Client: The target is aldoketomutase from Mycobacteriales, and the binder is a nanobody.

Target sequence: MTVQESGAPTLLSLTALRVADLERSAEFYTRGCGFAHDKDLDTPTFRASIVRAGAAGLELVVPTGIEGETPHEHGNMFVKIVLNTDDVRERMADACRHGGVEEAPATELEAYGMVIGTVRDPDGYLVEFVQRG

Starting nanobody: QVQLQESGGGLVQPGGSLRLSCAASGYTSGPYNMNWVRQAPGEGREWVSGIAWSSGYTYYADSVKGRFTIARDNVKNTLYLLMDSLKSDDTAVYYCARWDYDYSTRRVNDYWGQGTQVTVSS

This is the structural model for those sequences.
């Protein structure tokens, strides 16, 4: 379905995440979460893999050089990534197979017609899976 | 601080059975999964099975579904892998692995045992 609008809309393309191990994180998001690999970047100051769920996606980044020597810190301001899926239980199983740690089990919220569960990615980023319907 | 020790490996004939154990000790503040991962000679590591410790949901690689069963004992803090209908392709070192999220450090950590050898040979 295409929405007809005057003018070009802004679209969310990528959110960049610093990761410790590029291959491990890419495996988690592709084989674990169902993203598609888009492309890899290798520059003097960083390496990255771009993975997408539809048009939007993540840029998984390993900084190099001086910045790469600084320990990564999660902080408390970035809360979670939310993914819609047709089957939360199956997707969480794949995520946990590919490096994830289940934090909250898949739970049916009958009042809202939803199933929700959460998994920490290999670097501790929280990923929430939501099934609506 | 988390320590894992596997046992129960050995030599079995094709079609035989073994039960692996992994005794766990130590504490972290957050959720964790326990896993069995194997490595055949000259090959990379292959994830075999896992369990989310709090919920008890179990996961299996396709190559072992229907033949292997992962189980836990919360009182003894012990992970098991019951392996039935063993094949020569199952010959490997089997590692117990724990992936933790630690709330106090906000880090994911891997903990690995030393491994136990399983050899399936006639």
């Amino acid at each position: 379905m295409t929405v007809q609008e005057s003018g070009a809309p802004t679209l969310l393309s990528l959110t960049a995440l610093r990761v410790a191990d590029l291959e491990r994180s890419a495996e988690f998001y592709t084989r674990g979460c169902g993203f598609a690999h888009d492309k890899d970047l290798d520059t003097p100051t960083f390496r990255a893999s771009i993975v997408r769920a539809g048009a939007a996606g993540l840029e998984l980044v390993v900084p190099t050089g001086i910045e790469g020597e600084t320990p990564h810190e999660h902080g408390n301001m970035f809360v979670k990534i939310v993914l819609n899926t047709d089957d939360v239980r199956e997707r969480m199983a794949d995520a946990c197979r590919h490096g994830g740690v289940e934090e909250a089990p898949a739970t049916e919220l009958e009042a809202y017609g939803m199933v929700i569960g959460t998994v920490r990615d290999p670097d501790g980023y929280l990923v929430e899976f939501v099934q609506r319907g | 601080q988390v320590q894992l020790q596997e046992s129960g490996g050995g030599l079995v004939q094709p079609g035989g059975s073994l039960r692996l154990s992994c005794a766990a000790s130590g504490y972290t503040s957050g959720p964790y999964n326990m896993n069995w991962v194997r490595q055949a000679p000259g090959e990379g590591r292959e994830w075999v099975s896992g369990i989310a410790w709090s919920s008890g949901y179990t996961y299996y690689a396709d190559s072992v579904k229907g033949r292997f069963t992962i189980a836990r004992d919360n009182v003894k803090n012990t992970l098991y892998l019951l392996m039935d209908s063993l094949k020569s392709d199952d010959t490997a070192v089997y590692y117990c692995a724990r992936w933790d999220y630690d709330y106090s450090t906000r880090r994911v950590n891997d903990y690995w045992g030393q491994g136990t050898q399983v050899t399936v040979s006639s």

How does this design sit on the target?

Consultant: The structures and binding effects here may be plausible, but all are computed rather than measured. Numbering is sequential along each chain and follows no antibody scheme.

In CDR1, P31 rests on the target's strand residues V101 and E103, and N33 hydrogen-bonds to the backbone beside them. CDR2 meets target E102 and P105 and reaches R89, A93 and C96, while framework W47 lies against the target's helical R97. CDR3 spreads over target R24, R120 and the loops around N76, G99 and P122.

Client: What does Y32F+Y59L+D110Q do?

Consultant: Y32 in CDR1 only grazes target V101, Y59 in CDR2 lies on target A93 and C96, and D110 in CDR3 forms a salt bridge with target R24. The mutant is predicted to bind about as well as the starting design, which remains the running best. F32 still grazes, L59 keeps only A93, and Q110 has no steady partner. The salt bridge may be dispensable, though the substitutions could offset one another.

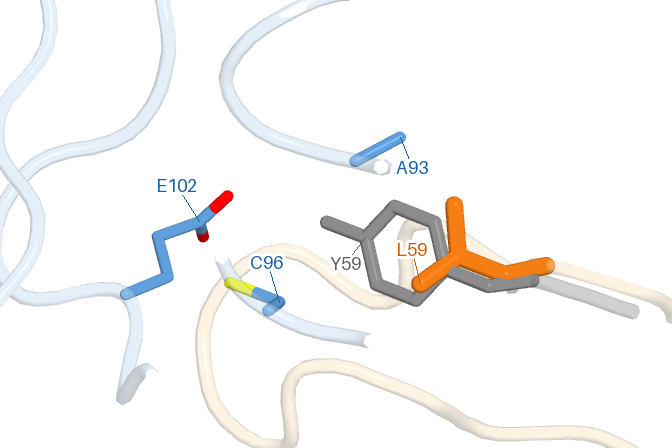
Y59L near target A93, C96 and E102, with the old side chain gray, the new one orange and target residues blue. The close-ups each come from a single predicted structure, whose polar contacts are dashed; some don't hold up in repeat predictions, and the text doesn't count them.

Client: And Y32F+Y59H+R106G?

Consultant: Alongside Y32 and Y59, this changes R106 in CDR3, which hydrogen-bonds to the backbone of target G75 and touches N76. The mutant underperforms badly in silico and is dropped. No reliable pose emerges. Since Y32F is tolerated in the previous combination, H59 and G106 are the likelier causes, but neither is isolated.

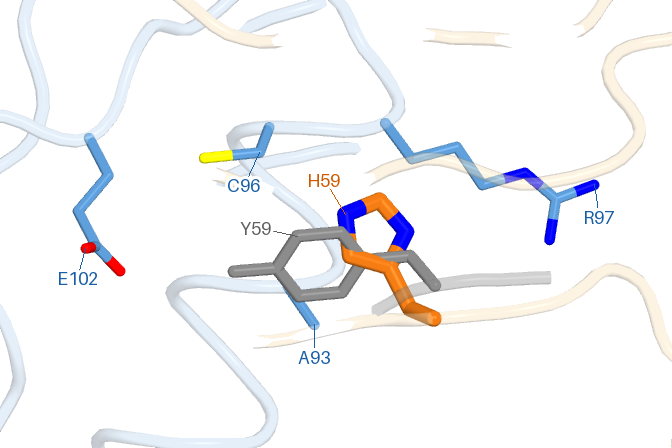
Y59H beside target A93, C96, R97 and E102.

Client: What about N33V alone?

Consultant: N33 hydrogen-bonds to the backbone of target G100. With valine, the nanobody is a far poorer predicted binder and has no dependable placement. Valine is similar in size but its side chain cannot hydrogen-bond, which suggests that the amide matters.

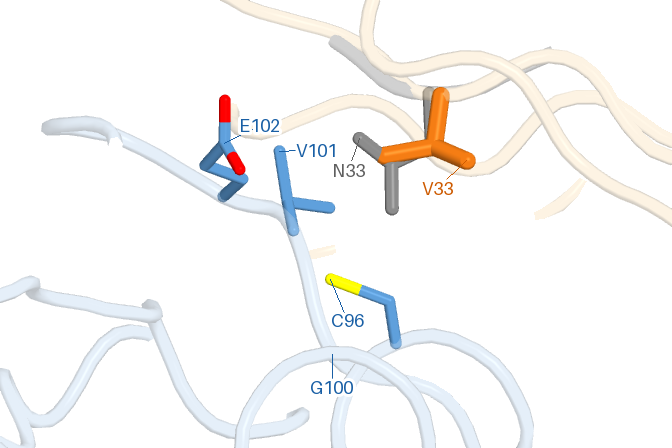
N33V with target C96, G100, V101 and E102.

Client: And N33F at the same position?

Consultant: This replaces the same link to target G100 with an aromatic ring. It is predicted to bind much worse, so N33 stays. The pose is again uncertain; phenylalanine also lacks the polar group and may crowd the target backbone.

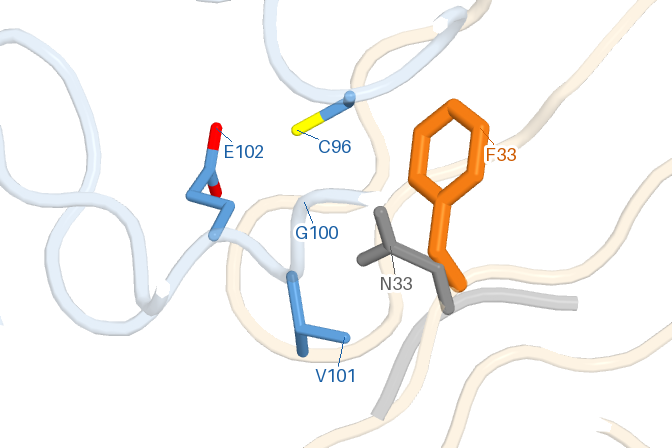
N33F beside target C96 and G100 through E102.

Client: How does D100P fare?

Consultant: D100 in CDR3 makes only glancing contact with target V101. The mutant falls far below the running best in silico, with no trustworthy pose. So small a contact does not explain that. Proline restricts the backbone and removes its amide hydrogen, so it may distort CDR3.

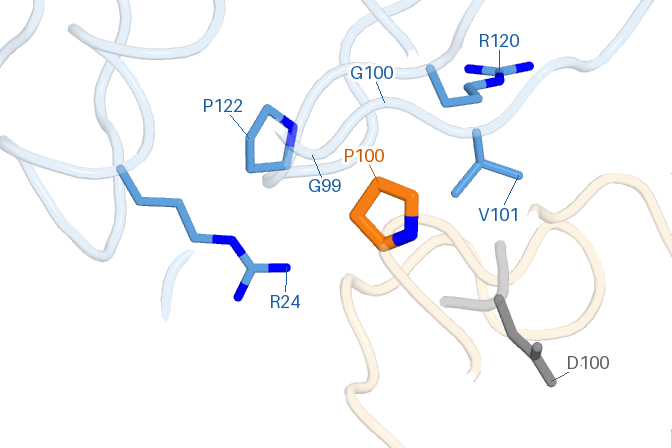
D100P laid onto the earlier design's pose, near target R24, G99, V101 and P122.

Client: What happens with Y101G?

Consultant: The binder's Y101, in CDR3, hydrogen-bonds to target R120 and lies against both R120 and G124. Predicted binding is much worse with glycine, and the complex cannot be placed reliably. Losing the ring probably empties a contact patch and loosens the loop.

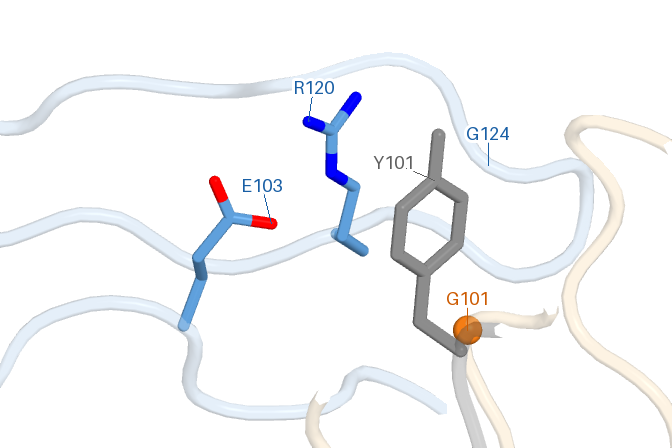
Y101G facing target E103, R120 and G124.

Client: And Y101R+R106H+D110L?

Consultant: These CDR3 residues meet the target at R120 and G124, at G75 and N76, and at R24, respectively. This is a far poorer predicted binder, and the starting design stands. No clear pose is available. An arginine near target R120 could be repelled, but any of the substitutions might contribute.

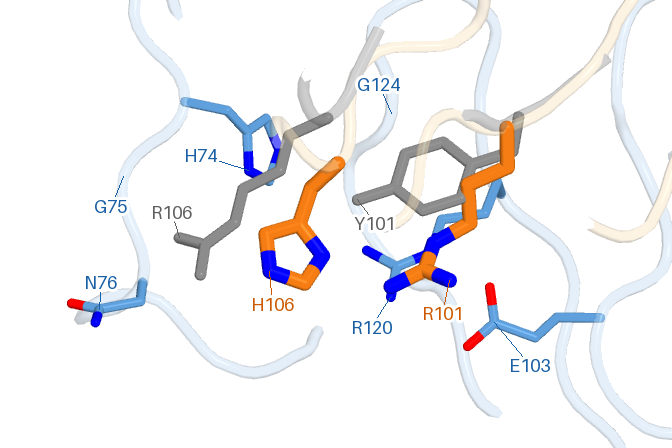
Y101R and R106H near target G75, N76, R120 and G124.

Client: What does S55H give?

Consultant: S55 in CDR2 hydrogen-bonds to target E102 and touches P105. The mutant underperforms by a wide margin in silico, without a settled pose. Plausibly a small hydroxyl fits between those target residues where an imidazole ring does not.

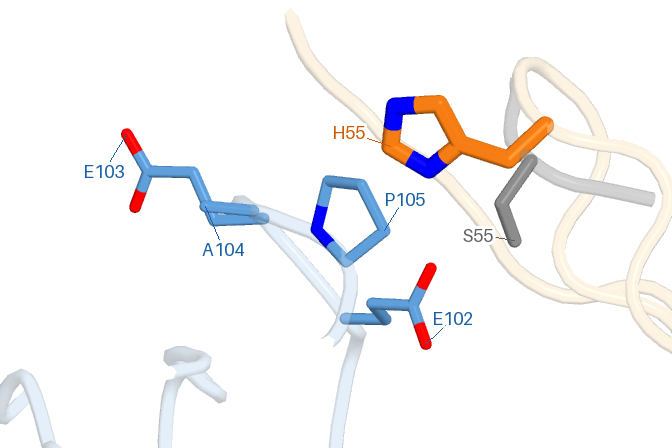
S55H alongside target E102 through P105.

Client: How about D110Y?

Consultant: This replaces the aspartate paired with target R24. The mutant is predicted to bind better and becomes the running best. Y110 lies against target R24, G99 and P122 and hydrogen-bonds to the G99 backbone. A ring with a polar tip seems to offer more here than the charge pair, reaching surface that the earlier glutamine does not hold.

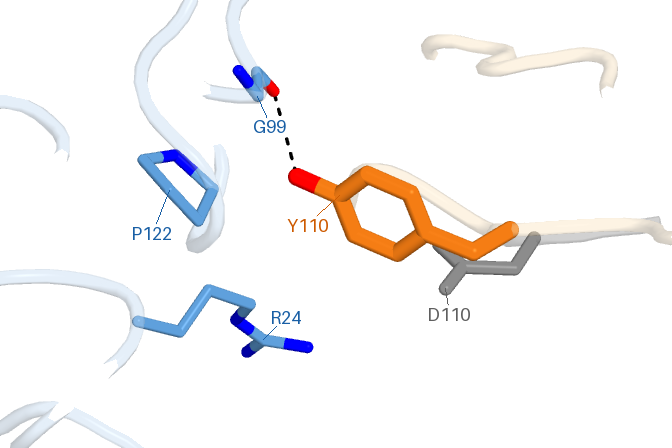
D110Y among target R24, G99 and P122.

Client: With Y110 in place, what does V108M do?

Consultant: V108 in CDR3 touches target V101 and P122. Methionine outperforms it in silico and is carried forward with D110Y. M108 keeps both contacts and adds target D121, D123 and G124, so its longer, flexible chain probably follows that loop more closely.

Other contacts shift too. Binder N33 trades its backbone hydrogen bond from target G100 to E102, binder Y59 gains a hydrogen bond to E102, and binder S55 settles against target P105. Binder Y110 loses contact with target R24.

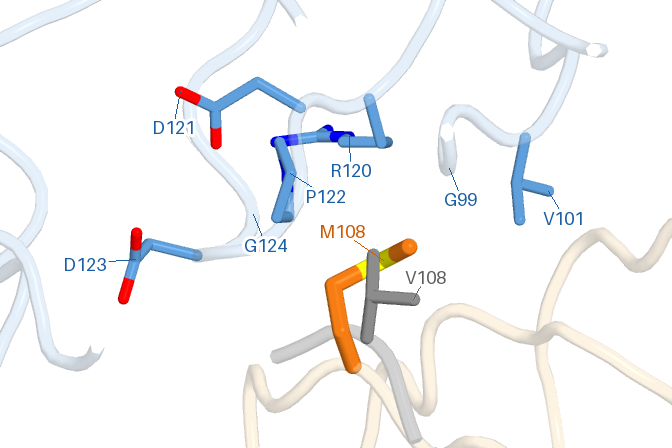
V108M with target V101 and R120 through G124.

Client: What about Y32I+Y59L+Y101Q?

Consultant: In the running best, Y32 brushes target V101, Y59 touches target A93 and hydrogen-bonds to E102, and Y101 rests on target R120 and G124. The mutant is predicted to bind far worse and yields no credible pose. Y101Q is a reasonable suspect given the glycine result, though this combination cannot establish it.

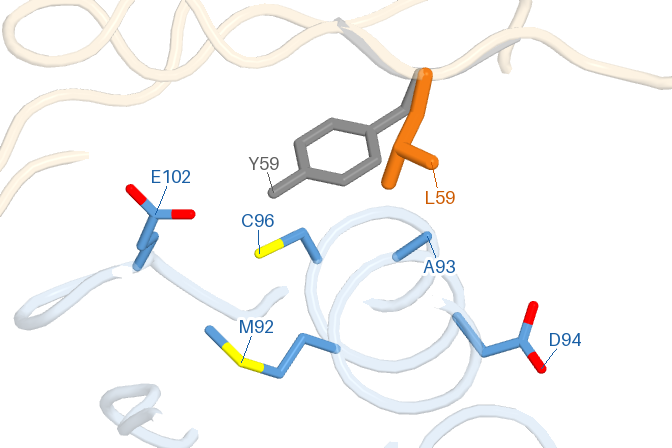
Y59L laid onto the earlier design's pose, near target M92, A93, C96 and E102.

Client: And Y59I by itself?

Consultant: It removes the tyrosine spanning target A93 and E102. Predicted binding is essentially unchanged, and the running best keeps Y59. I59 sits against A93, C96 and R97 on the target helix, so added nonpolar contact may make up for the missing hydrogen bond.

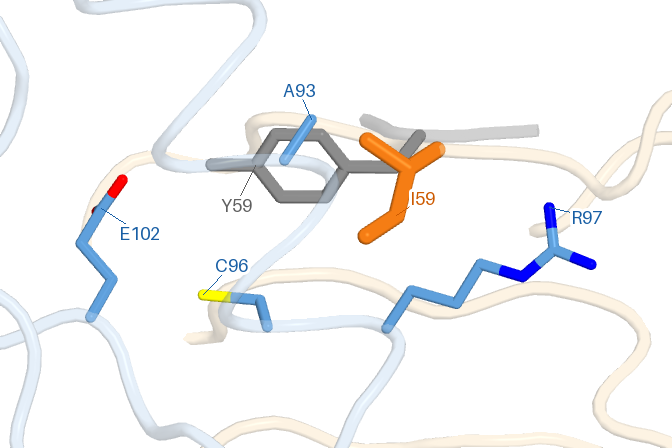
Y59I beside target A93, C96, R97 and E102.

Client: How does Y101T compare?

Consultant: Threonine replaces the ring lying on target R120 and G124. The result is a much poorer predicted binder whose placement is unresolved. A hydroxyl on a short side chain is apparently no substitute. Every replacement so far fits a need for tyrosine's reach and flat surface.

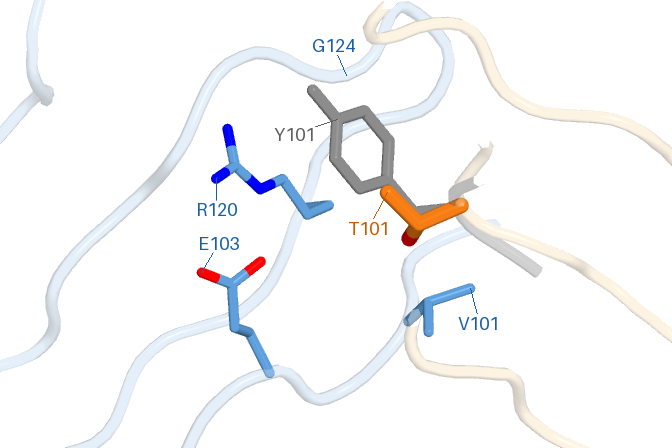
Y101T near target V101, E103, R120 and G124.

Client: What comes of N33G+A52N+M108V?

Consultant: N33 touches target V101 and bonds to the E102 backbone, A52 in CDR2 touches target E102, and M108 covers target V101 and D121 through G124. The mutant underperforms in silico and is not kept.

N52 gains a hydrogen bond to target E102, but G33 hardly reaches the target and V108 holds only target V101 and P122. Elsewhere, binder Y59 loses its hydrogen bond and binder Y103 its packing on target E103, while binder Y101 and Y110 pick up target V101 and R24. Undoing the methionine probably accounts for some of the decline, but the shares are unknown.

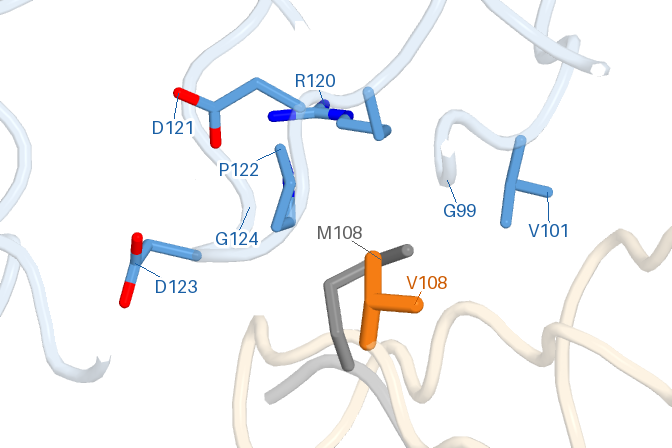
M108V with target V101 and R120 through G124.

Client: And Y57N+Y103N+M108W?

Consultant: Y57 in CDR2 now only skims target R89 and E102. Y103 in CDR3 lies against target E103 and hydrogen-bonds to it, and M108 follows the target loop around P122. Binding is predicted to be far worse, and there is no reliable pose to interpret. Tryptophan may be too bulky, or the loss of Y103 may be costly; the combination cannot separate these from Y57N.

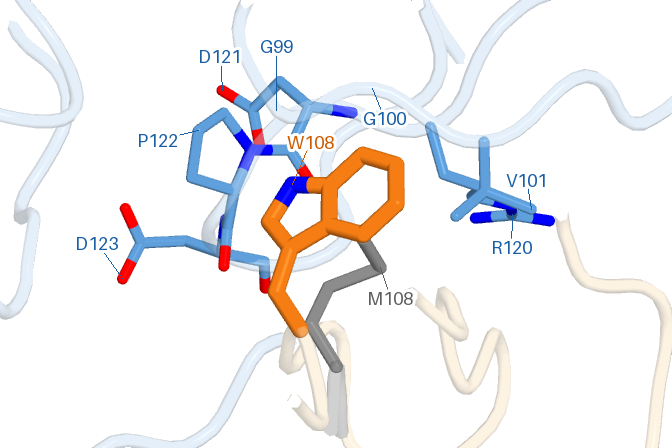
M108W laid onto the earlier design's pose, near target V101 and R120 through D123.

Client: What does W99Y change?

Consultant: W99 in CDR3 leans on target R97 and G99. The mutant performs about equally in silico, so W99 stays. Y99 retains only target G99, and binder M108 loses target G124. A smaller aromatic residue appears sufficient here.

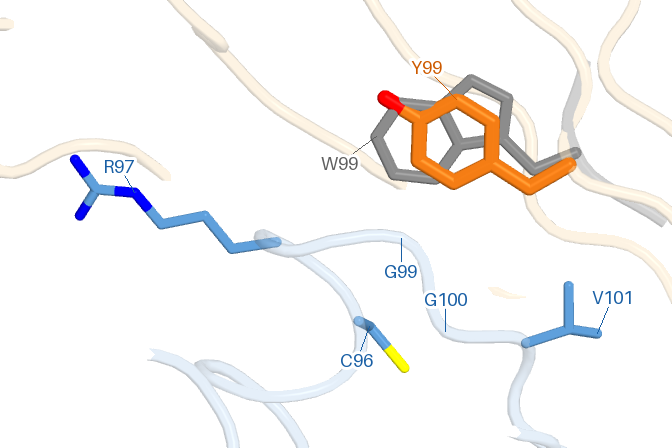
W99Y near target C96, R97, G99 and V101.

Client: How about P31K+Y32S+Y57D?

Consultant: P31 rests on target V101 and E103, while Y32 and Y57 make only marginal contacts, with target V101 and with R89 and E102. This mutant is a better predicted binder, and all three substitutions join the running best.

K31 lies along target E103 and hydrogen-bonds to its backbone, and S32 remains marginal. D57 touches target E102, bringing like charges close, and binder M108 loses target G124. Lysine may suit this acidic strand, but no substitution can be credited alone, and D57 could be a cost that the others outweigh.

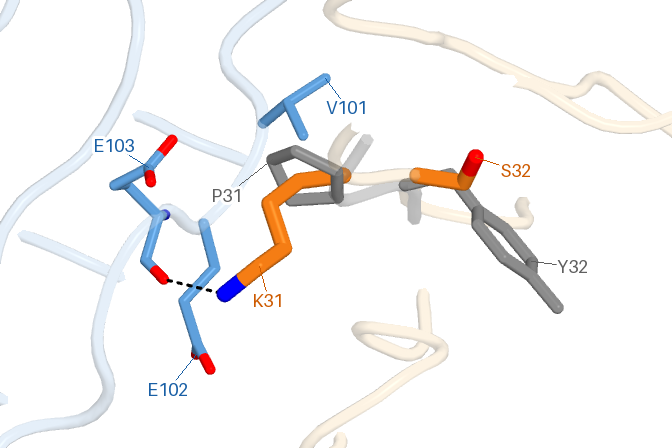
P31K and Y32S beside target V101, E102 and E103.

Client: And Y59V on that background?

Consultant: Here Y59 lies on target A93 and C96 and hydrogen-bonds to E102. The mutant is predicted to bind worse, so tyrosine stays. V59 reaches only target A93. Valine may be too short to compensate as isoleucine seems to, although leucine also holds only A93 in a tolerated mutant, and the backgrounds differ.

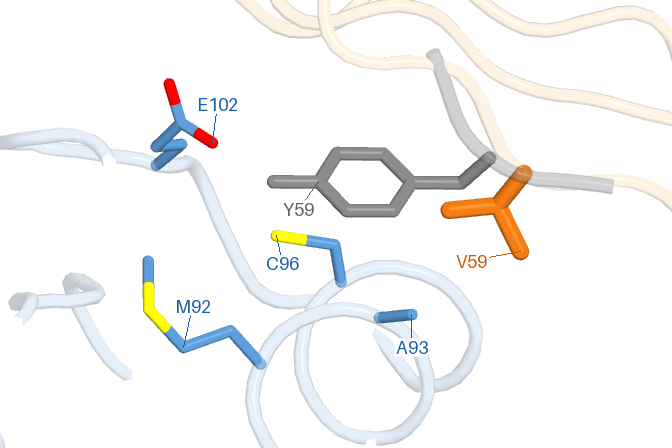
Y59V near target M92, A93, C96 and E102.

Client: Which design is best overall?

Consultant: The one carrying P31K+Y32S+Y57D+V108M+D110Y. It is predicted to bind far better than the starting nanobody, and its interface is modelled with confidence.

Final sequence: QVQLQESGGGLVQPGGSLRLSCAASGYTSGKSNMNWVRQAPGEGREWVSGIAWSSGDTYYADSVKGRFTIARDNVKNTLYLLMDSLKSDDTAVYYCARWDYDYSTRRMNYYWGQGTQVTVSS

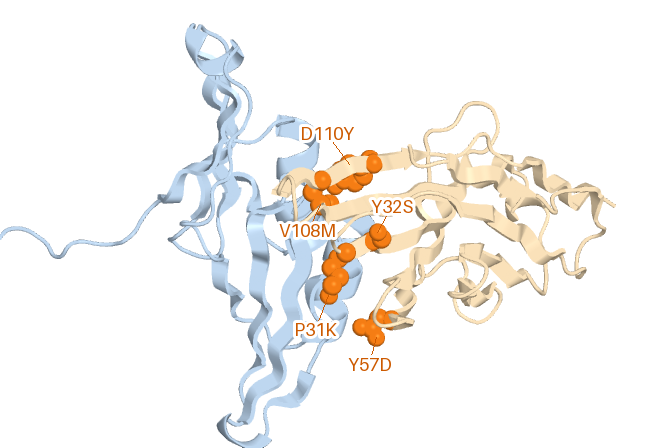
The whole final complex, with the target pale blue, the binder pale orange and side chains that differ from the start as orange spheres.

Client: So what does this target want from a binder?

Consultant: The predictions favor hydrogen bonds along the target's G99 to E103 stretch, many to its backbone, together with broad packing from R120 to G124. The clearest gains come from a long, flexible methionine at binder position 108 and a tyrosine at 110 that reaches the target's G99 backbone. The predictions also favor keeping the binder's small polar N33 and S55, and its Y101 ring against target R120.

Binder position 59 accepts tyrosine or a sizeable aliphatic residue against the target helix, and 99 accepts tryptophan or tyrosine. Binder K31 and Y103 engage target E103, and binder R106 meets target G75 and N76, but their value is seen only in combinations.

The changes to avoid in the binder, by these predictions, are hydrophobic residues at 33, bulk at 55, a side chain as short as valine at 59, proline at 100 and loss of the aromatic ring at 101.